# Nanobody replacements against the 4-fold beta flower protein

The target is the 4-fold beta flower protein from Actinomycetes: MVETTLYNKNGTPQAYIASDGETIYTWDGQAVAYISDGRVFGWNGCHLGWWQDGIVYDGSGSRVGFIGQRCPVVRSISPIKSIKSIRSIKSIRSVPSVRPVLSLGSSQLDLREFLIAGA

Starting nanobody, numbered sequentially along its chain: DVQLVESGGGVVQPGGSLRLSCVASGYTFSLLMMGWYRQAPGKEREKVAHITTNGFTDYADSAKGRFTISRDESKNTVYLQMNSLRPEDTAAYYCRAIDIRSARVYWGQGTLVTVSS

Predicted structure:
Amino acid sequence: MVETTLYNKNGTPQAYIASDGETIYTWDGQAVAYISDGRVFGWNGCHLGWWQDGIVYDGSGSRVGFIGQRCPVVRSISPIKSIKSIRSIKSIRSVPSVRPVLSLGSSQLDLREFLIAGA
Amino acid sequence: DVQLVESGGGVVQPGGSLRLSCVASGYTFSLLMMGWYRQAPGKEREKVAHITTNGFTDYADSAKGRFTISRDESKNTVYLQMNSLRPEDTAAYYCRAIDIRSARVYWGQGTLVTVSS
Repeated sequence: MVETTLYNKNGTPQAYIASDGETIYTWDGQAVAYISDGRVFGWNGCHLGWWQDGIVYDGSGSRVGFIGQRCPVVRSISPIKSIKSIRSIKSIRSVPSVRPVLSLGSSQLDLREFLIAGA
Repeated sequence: DVQLVESGGGVVQPGGSLRLSCVASGYTFSLLMMGWYRQAPGKEREKVAHITTNGFTDYADSAKGRFTISRDESKNTVYLQMNSLRPEDTAAYYCRAIDIRSARVYWGQGTLVTVSS
């Protein structure tokens, strides 16, 4: 299974989803977040946002990240991935936030800062 | 509603040091990702550093090796230790908090740092 690049609203590649389809790494090889049942959690277990149809939404329902097919702008070339660091322990997940209306609006957050918020 | 109060700005000679402080209130501090931004006259506001809820730090290239962000949970405070200051570090410095659950962003009013001979 291929790894999927995640781009911010400016077309900058800032993270990728691993071949498990769930674990999100930054380019330095650190697992910072993960997808479970359409939700994005930080490695600290905090519910950060939502995943739907190749788009990452922040906690208020605004778009913060995109797969290449969904990115609204021209994309920059991805960096070379570093070797993945071993991360074996996730914190216990918090109760998820209430799902908002998912919108076409752009998040005030950059994708990288959104993803690392719970690392 | 989160309130952020910065302090520690001032005038310093090149090569000097300053420590900025930002006290957060009105929300659970452990759910706030904290950061420092700066804005020089005529320029856009830019990231200096941020620190996650678990203490992971991230620095702009211009700050690496000279600036240190830290947080003190007991005082609901984030710090920016700025060493080896240069004239190009002259700017208003702003504390920023993000509620990591809602992605809401809060800004302080800023503290002025001037580095001059």

Every structure here, and every rise, fall or lack of change in binding, is computed rather than measured.

## CDR1 and CDR3

The first mutant changes binder leucine 32 to asparagine, with a favorable predicted effect on binding. Leu32 has no stable partner, whereas Asn32 grazes target Cys46 and Ala117. Binder Ile100 also shifts from target Cys46 to Phe114. A polar side chain may suit this lightly engaged position better than a hydrophobic one. This mutant becomes the baseline.

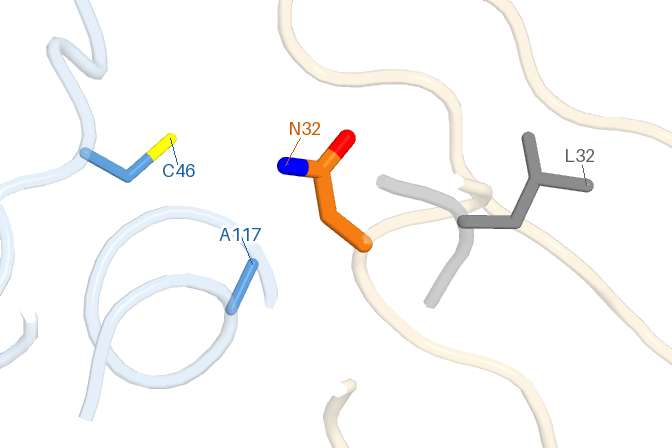
Leucine 32 to asparagine near target Cys46 and Ala117, with the old side chain gray, the new one orange and target residues blue. Only one of the repeated predictions is pictured each time, with dashes for its possible hydrogen bonds; the text goes by what most predictions agree on, which may be fewer bonds.

Changing isoleucine 98 to threonine and isoleucine 100 to serine in the binder is expected to lower affinity. Thr98 keeps target Leu109 but loses Glu113. Ile100 rests against target Leu48, Phe114 and Ala117, while Ser100 only skims Gly59, Leu109 and Ala117. Small polar residues probably cover this hydrophobic patch poorly, though their separate effects are unknown.

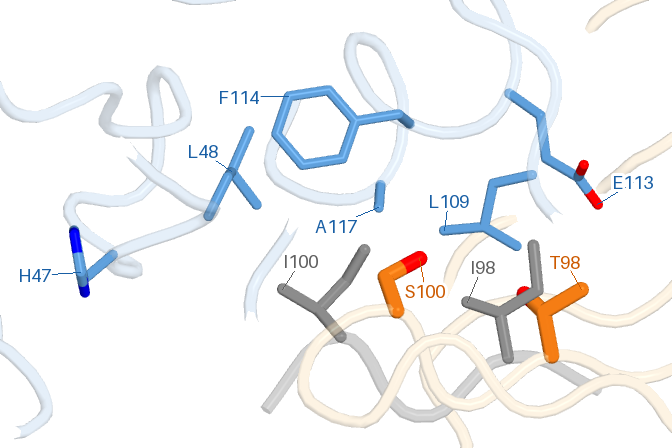
Isoleucine 98 to threonine and isoleucine 100 to serine, with target Leu48, Leu109, Glu113, Phe114 and Ala117.

Replacing binder valine 105 with phenylalanine leaves predicted binding basically where it is. The ring retains valine's contact with target Leu109 and adds Gln108, to no evident benefit. Valine stays.

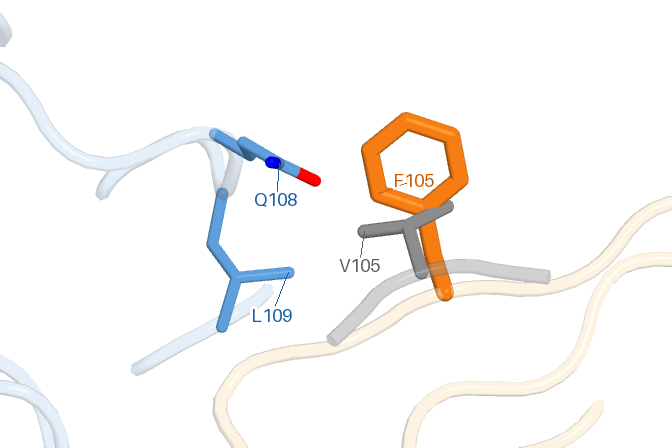
Valine 105 to phenylalanine beside target Gln108 and Leu109.

Following valine 105 to glycine, modelled affinity turns out higher. Glycine only brushes target Gln108 and Leu109, but binder Asn32 now settles against target Ala117, and binder Asn54 against target Asn44. Removing the side chain may let the nanobody seat itself better. Gly105 joins Asn32 in the baseline.

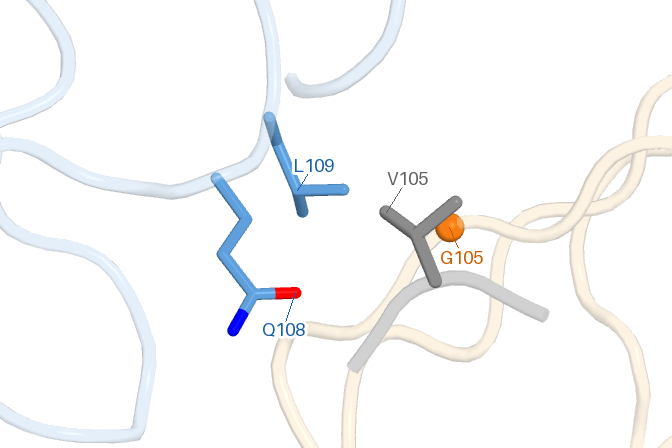
Valine 105 to glycine beside target Gln108 and Leu109.

## CDR2 and CDR3

For binder phenylalanine 56 to leucine, the computed effect is unfavorable. Phe56 lies against target Gln30, Arg87 and Ala119, and leucine loses Arg87. Binder Thr52 and Asn54 also part from target Ala117 and Asn44, so the cost may reflect a wider loosening of CDR2.

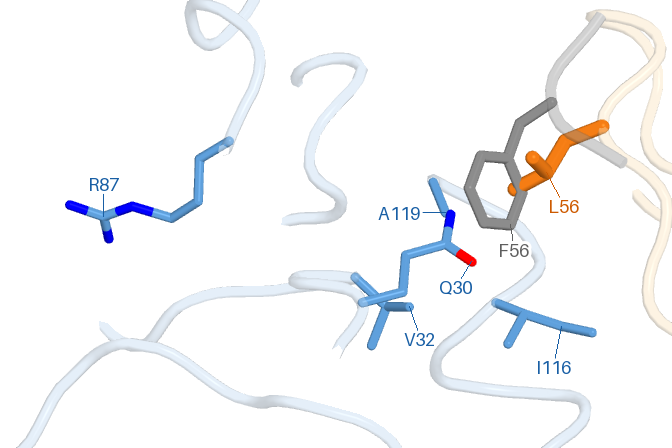
Phenylalanine 56 to leucine, with target Gln30, Arg87 and Ala119.

Phenylalanine 56 to tyrosine, together with alanine 103 to glycine, is expected to leave affinity about intact. Tyr56 trades target Gln30 and Arg87 for Ile116 while keeping Ala119. Gly103 exchanges alanine's packing on target Asp58 for faint contacts there and nearby. Binder Arg96 and Gly105 gain hydrogen bonds to target Gln108, but gains and losses seem to balance, and the baseline stands.

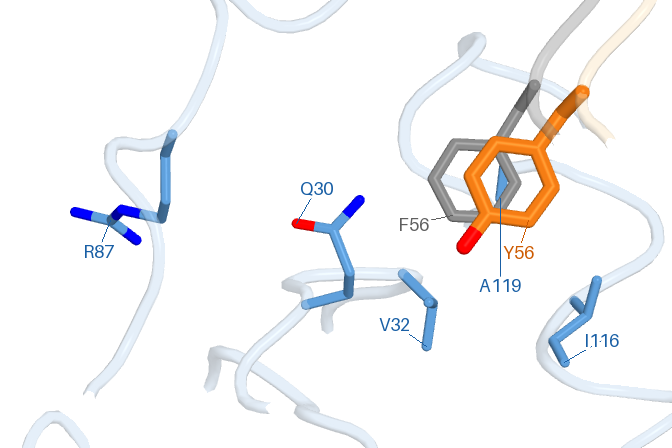
Phenylalanine 56 to tyrosine, with target Gln30, Arg87, Ile116 and Ala119.

Combining isoleucine 98 to arginine with alanine 103 to valine pushes predicted binding sharply downward. Arg98 still touches target Leu109 but loses Glu113, forming no salt bridge despite their opposite charges. Val103 extends beyond target Asp58 to Gly59 and Leu109, while binder Asn32 and Asn54 lose packing. A charge beside hydrophobic surface, crowding at 103, or both could be responsible.

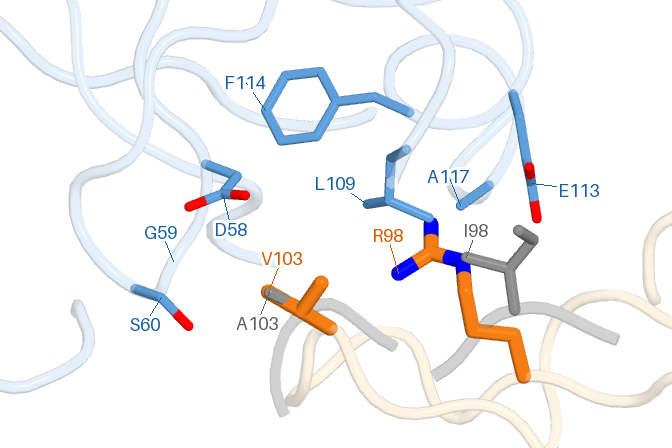
Isoleucine 98 to arginine and alanine 103 to valine, with target Asp58, Gly59, Leu109 and Glu113.

Modelled affinity after binder threonine 52 to methionine comes out lower. Threonine sits against target Ala117 and hydrogen bonds to the backbone of Ala119. Methionine gives up both for Ile116, and although binder Asn54 picks up a bond to that backbone, binder Asn32 and Met33 lose target Ala117. The site appears to suit a short hydroxyl-bearing side chain.

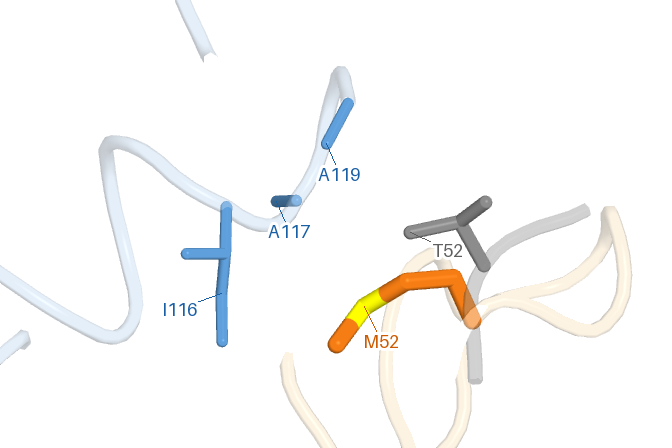
Threonine 52 to methionine, with target Ile116, Ala117 and Ala119.

Binder isoleucine 100 to tyrosine has an unfavorable predicted effect. Tyrosine abandons target Leu48, Phe114 and Ala117 for Cys46. Binder Asn32 gains a hydrogen bond to the backbone of target Ala117, but binder Met33 and Thr52 lose their packing there. The ring probably cannot fit where isoleucine does.

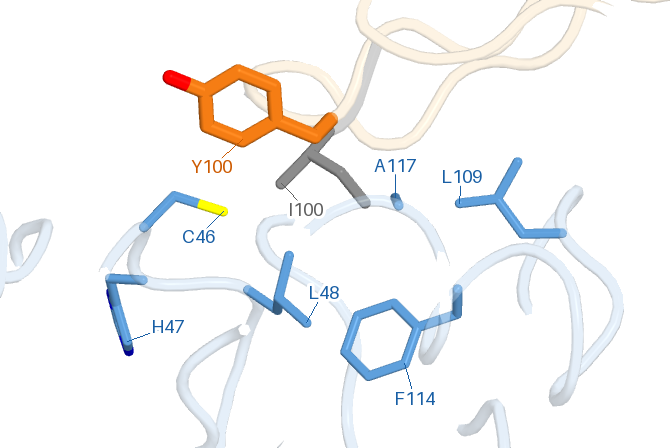
Isoleucine 100 to tyrosine, with target Cys46, Leu48, Phe114 and Ala117.

Changing both isoleucine 98 and isoleucine 100 to leucine in the binder is expected to reduce affinity. Leu98 keeps target Leu109 and Glu113, and Leu100 keeps Leu48, Phe114 and Ala117, so the contacts do not explain the decline. Isoleucine's branching next to the backbone may matter at either position.

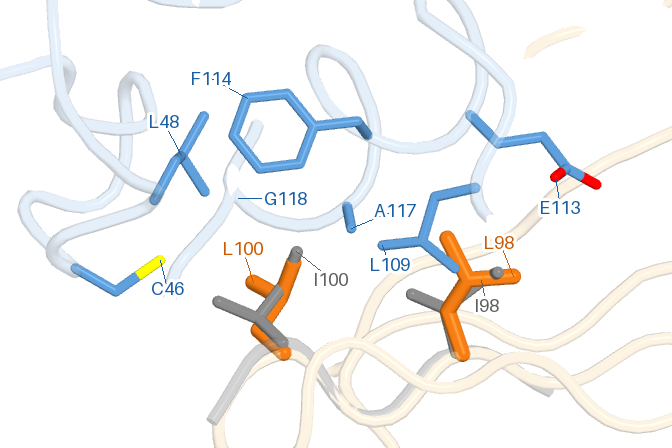
Isoleucines 98 and 100 to leucine, with target Leu48, Leu109, Glu113, Phe114 and Ala117.

Basically, threonine 52 to serine plus phenylalanine 56 to valine moves computed binding neither way. Ser52 preserves the hydrogen bond to the backbone of target Ala119 and packs against Ile116 instead of Ala117. Val56 retains only Ala119, while binder His50 and Arg96 gain contacts with target Glu113 and Gln108. In this pairing, at least, a ring at 56 is dispensable. Neither replacement is kept.

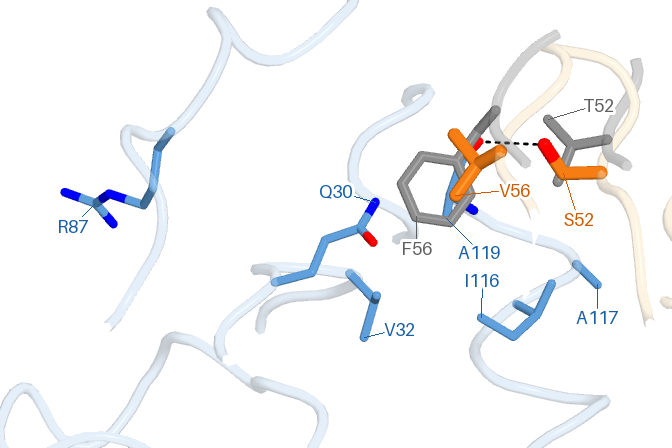
Threonine 52 to serine and phenylalanine 56 to valine, with target Gln30, Arg87, Ile116, Ala117 and Ala119.

With phenylalanine 56 to tyrosine alone, predicted affinity turns out essentially unchanged. Tyrosine again swaps target Gln30 and Arg87 for Ile116, so the Arg87 contact seems inessential. This also suggests that Gly103 was roughly neutral in the earlier pair. Phe56 remains.

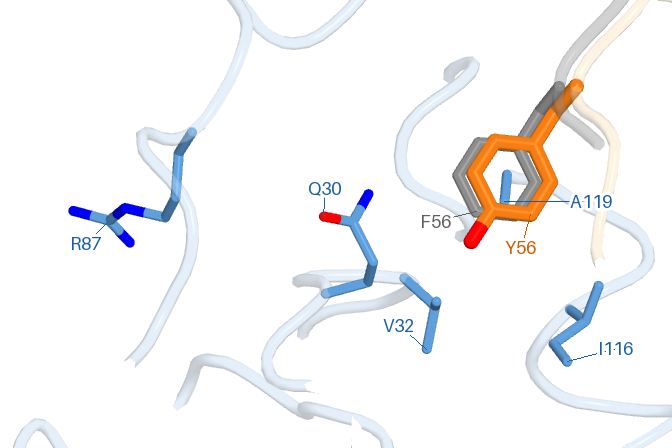
Phenylalanine 56 to tyrosine, with target Gln30, Arg87, Ile116 and Ala119.

The modelled effect of binder alanine 103 to leucine is unfavorable. Leucine reaches past target Asp58 to Gly59 and Ser60, but binder Met33 and Thr52 lose target Ala117. As may happen with valine, extra bulk here seems to dislodge packing elsewhere.

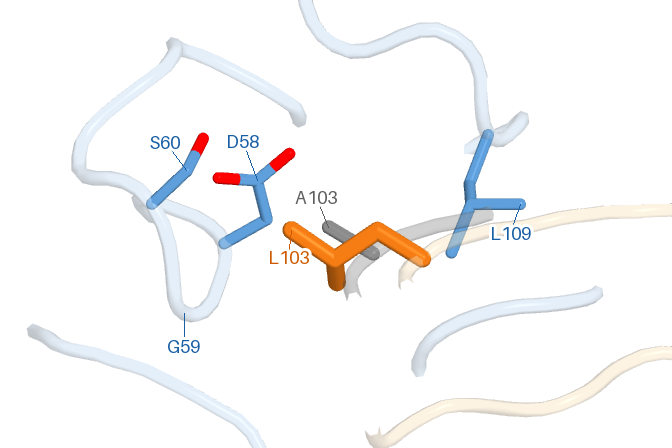
Alanine 103 to leucine, with target Asp58, Gly59 and Ser60.

## Around the target helix at Glu113

Methionine 33 to leucine and histidine 50 to phenylalanine in the binder are together expected to raise affinity. Leu33 adds target Ile116 to methionine's contacts with Glu113 and Ala117. Phe50 rests against Glu113, which histidine only grazes. Binder Thr52 gains target Ile116, and binder Arg96 and Gly105 hydrogen bond to target Gln108. Closer nonpolar packing along the helix is a plausible cause, though neither replacement can be credited alone. Both enter the baseline.

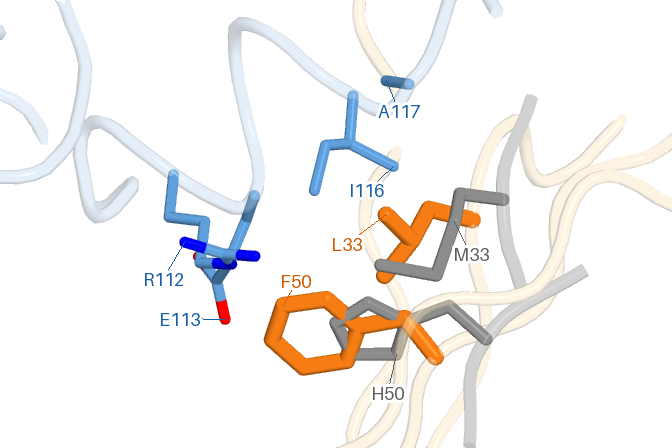
Methionine 33 to leucine and histidine 50 to phenylalanine, with target Glu113, Ile116 and Ala117.

Phenylalanine 50 to methionine, paired with isoleucine 100 to phenylalanine, pushes predicted binding downward. Met50 loses target Glu113 and merely brushes Ile116. Phe100 keeps target Leu48 but exchanges Phe114 and Ala117 for Cys46, much as tyrosine does. Both withdraw packing from the helix, so either could account for the decline.

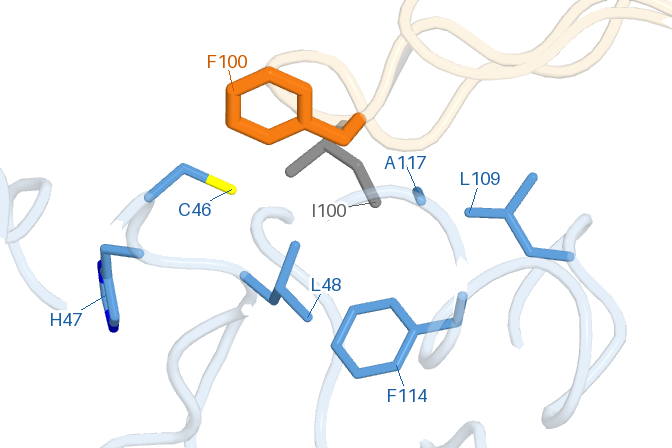
Isoleucine 100 to phenylalanine, with target Cys46, Leu48, Phe114 and Ala117.

Following binder arginine 96 to glycine, computed affinity is lower. Arginine forms a salt bridge with target Glu113 and a hydrogen bond to the backbone of Gln108, whereas glycine has no lasting contact. The binder's framework Tyr37 also loses its hydrogen bond to Glu113. Binder Lys47 forms a substitute salt bridge with that glutamate, which apparently does not compensate.

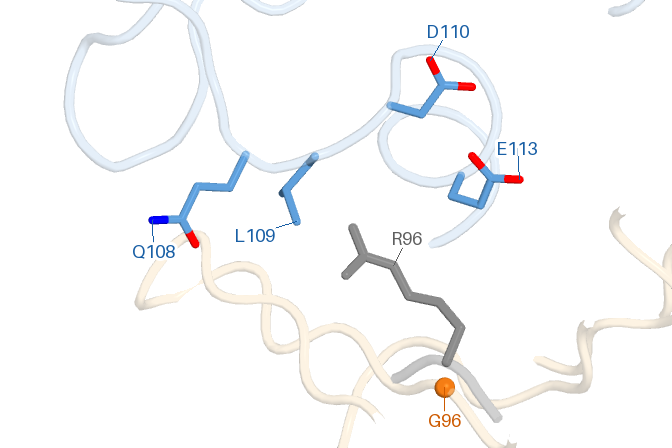
Arginine 96 to glycine, with target Gln108 and Glu113.

## What the target asks of a binder

The best design carries Asn32, Leu33, Phe50 and Gly105, and is predicted to bind far better than the starting nanobody.

Its sequence is: DVQLVESGGGVVQPGGSLRLSCVASGYTFSLNLMGWYRQAPGKEREKVAFITTNGFTDYADSAKGRFTISRDESKNTVYLQMNSLRPEDTAAYYCRAIDIRSARGYWGQGTLVTVSS

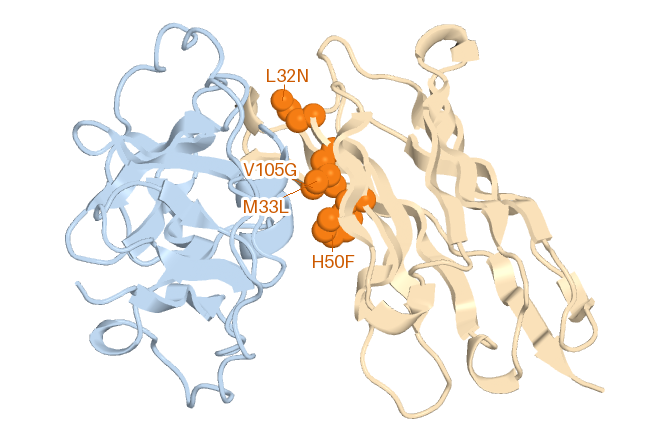
The final complex, with the target pale blue, the binder pale orange and side chains that differ from the start as orange spheres.

The predictions favor a close fit to the target helix spanning Arg112 to Ala117. Binder Leu33 and Phe50 pack against it, while Ile98 and Ile100 extend the nonpolar cover to target Leu109 and Leu48. Every mutant that alters either isoleucine fares worse, even with leucine.

Polar partners complete the fit. Target Glu113 takes a salt bridge from binder Arg96 and a hydrogen bond from Tyr37, and target Arg112 pairs with binder Asp58, although Tyr37 and Asp58 are never varied. Binder position 52 appears to need a small hydroxyl-bearing residue for the backbone of target Ala119.

At the edges, the predictions favor asparagine at binder position 32, glycine at 105 and a small residue at 103. Position 56 accepts phenylalanine or tyrosine, and valine alongside Ser52, but disfavors leucine. They argue against removing Arg96 and against added bulk at 52, 100 or 103, where new local contacts repeatedly come with lost packing on target Ala117.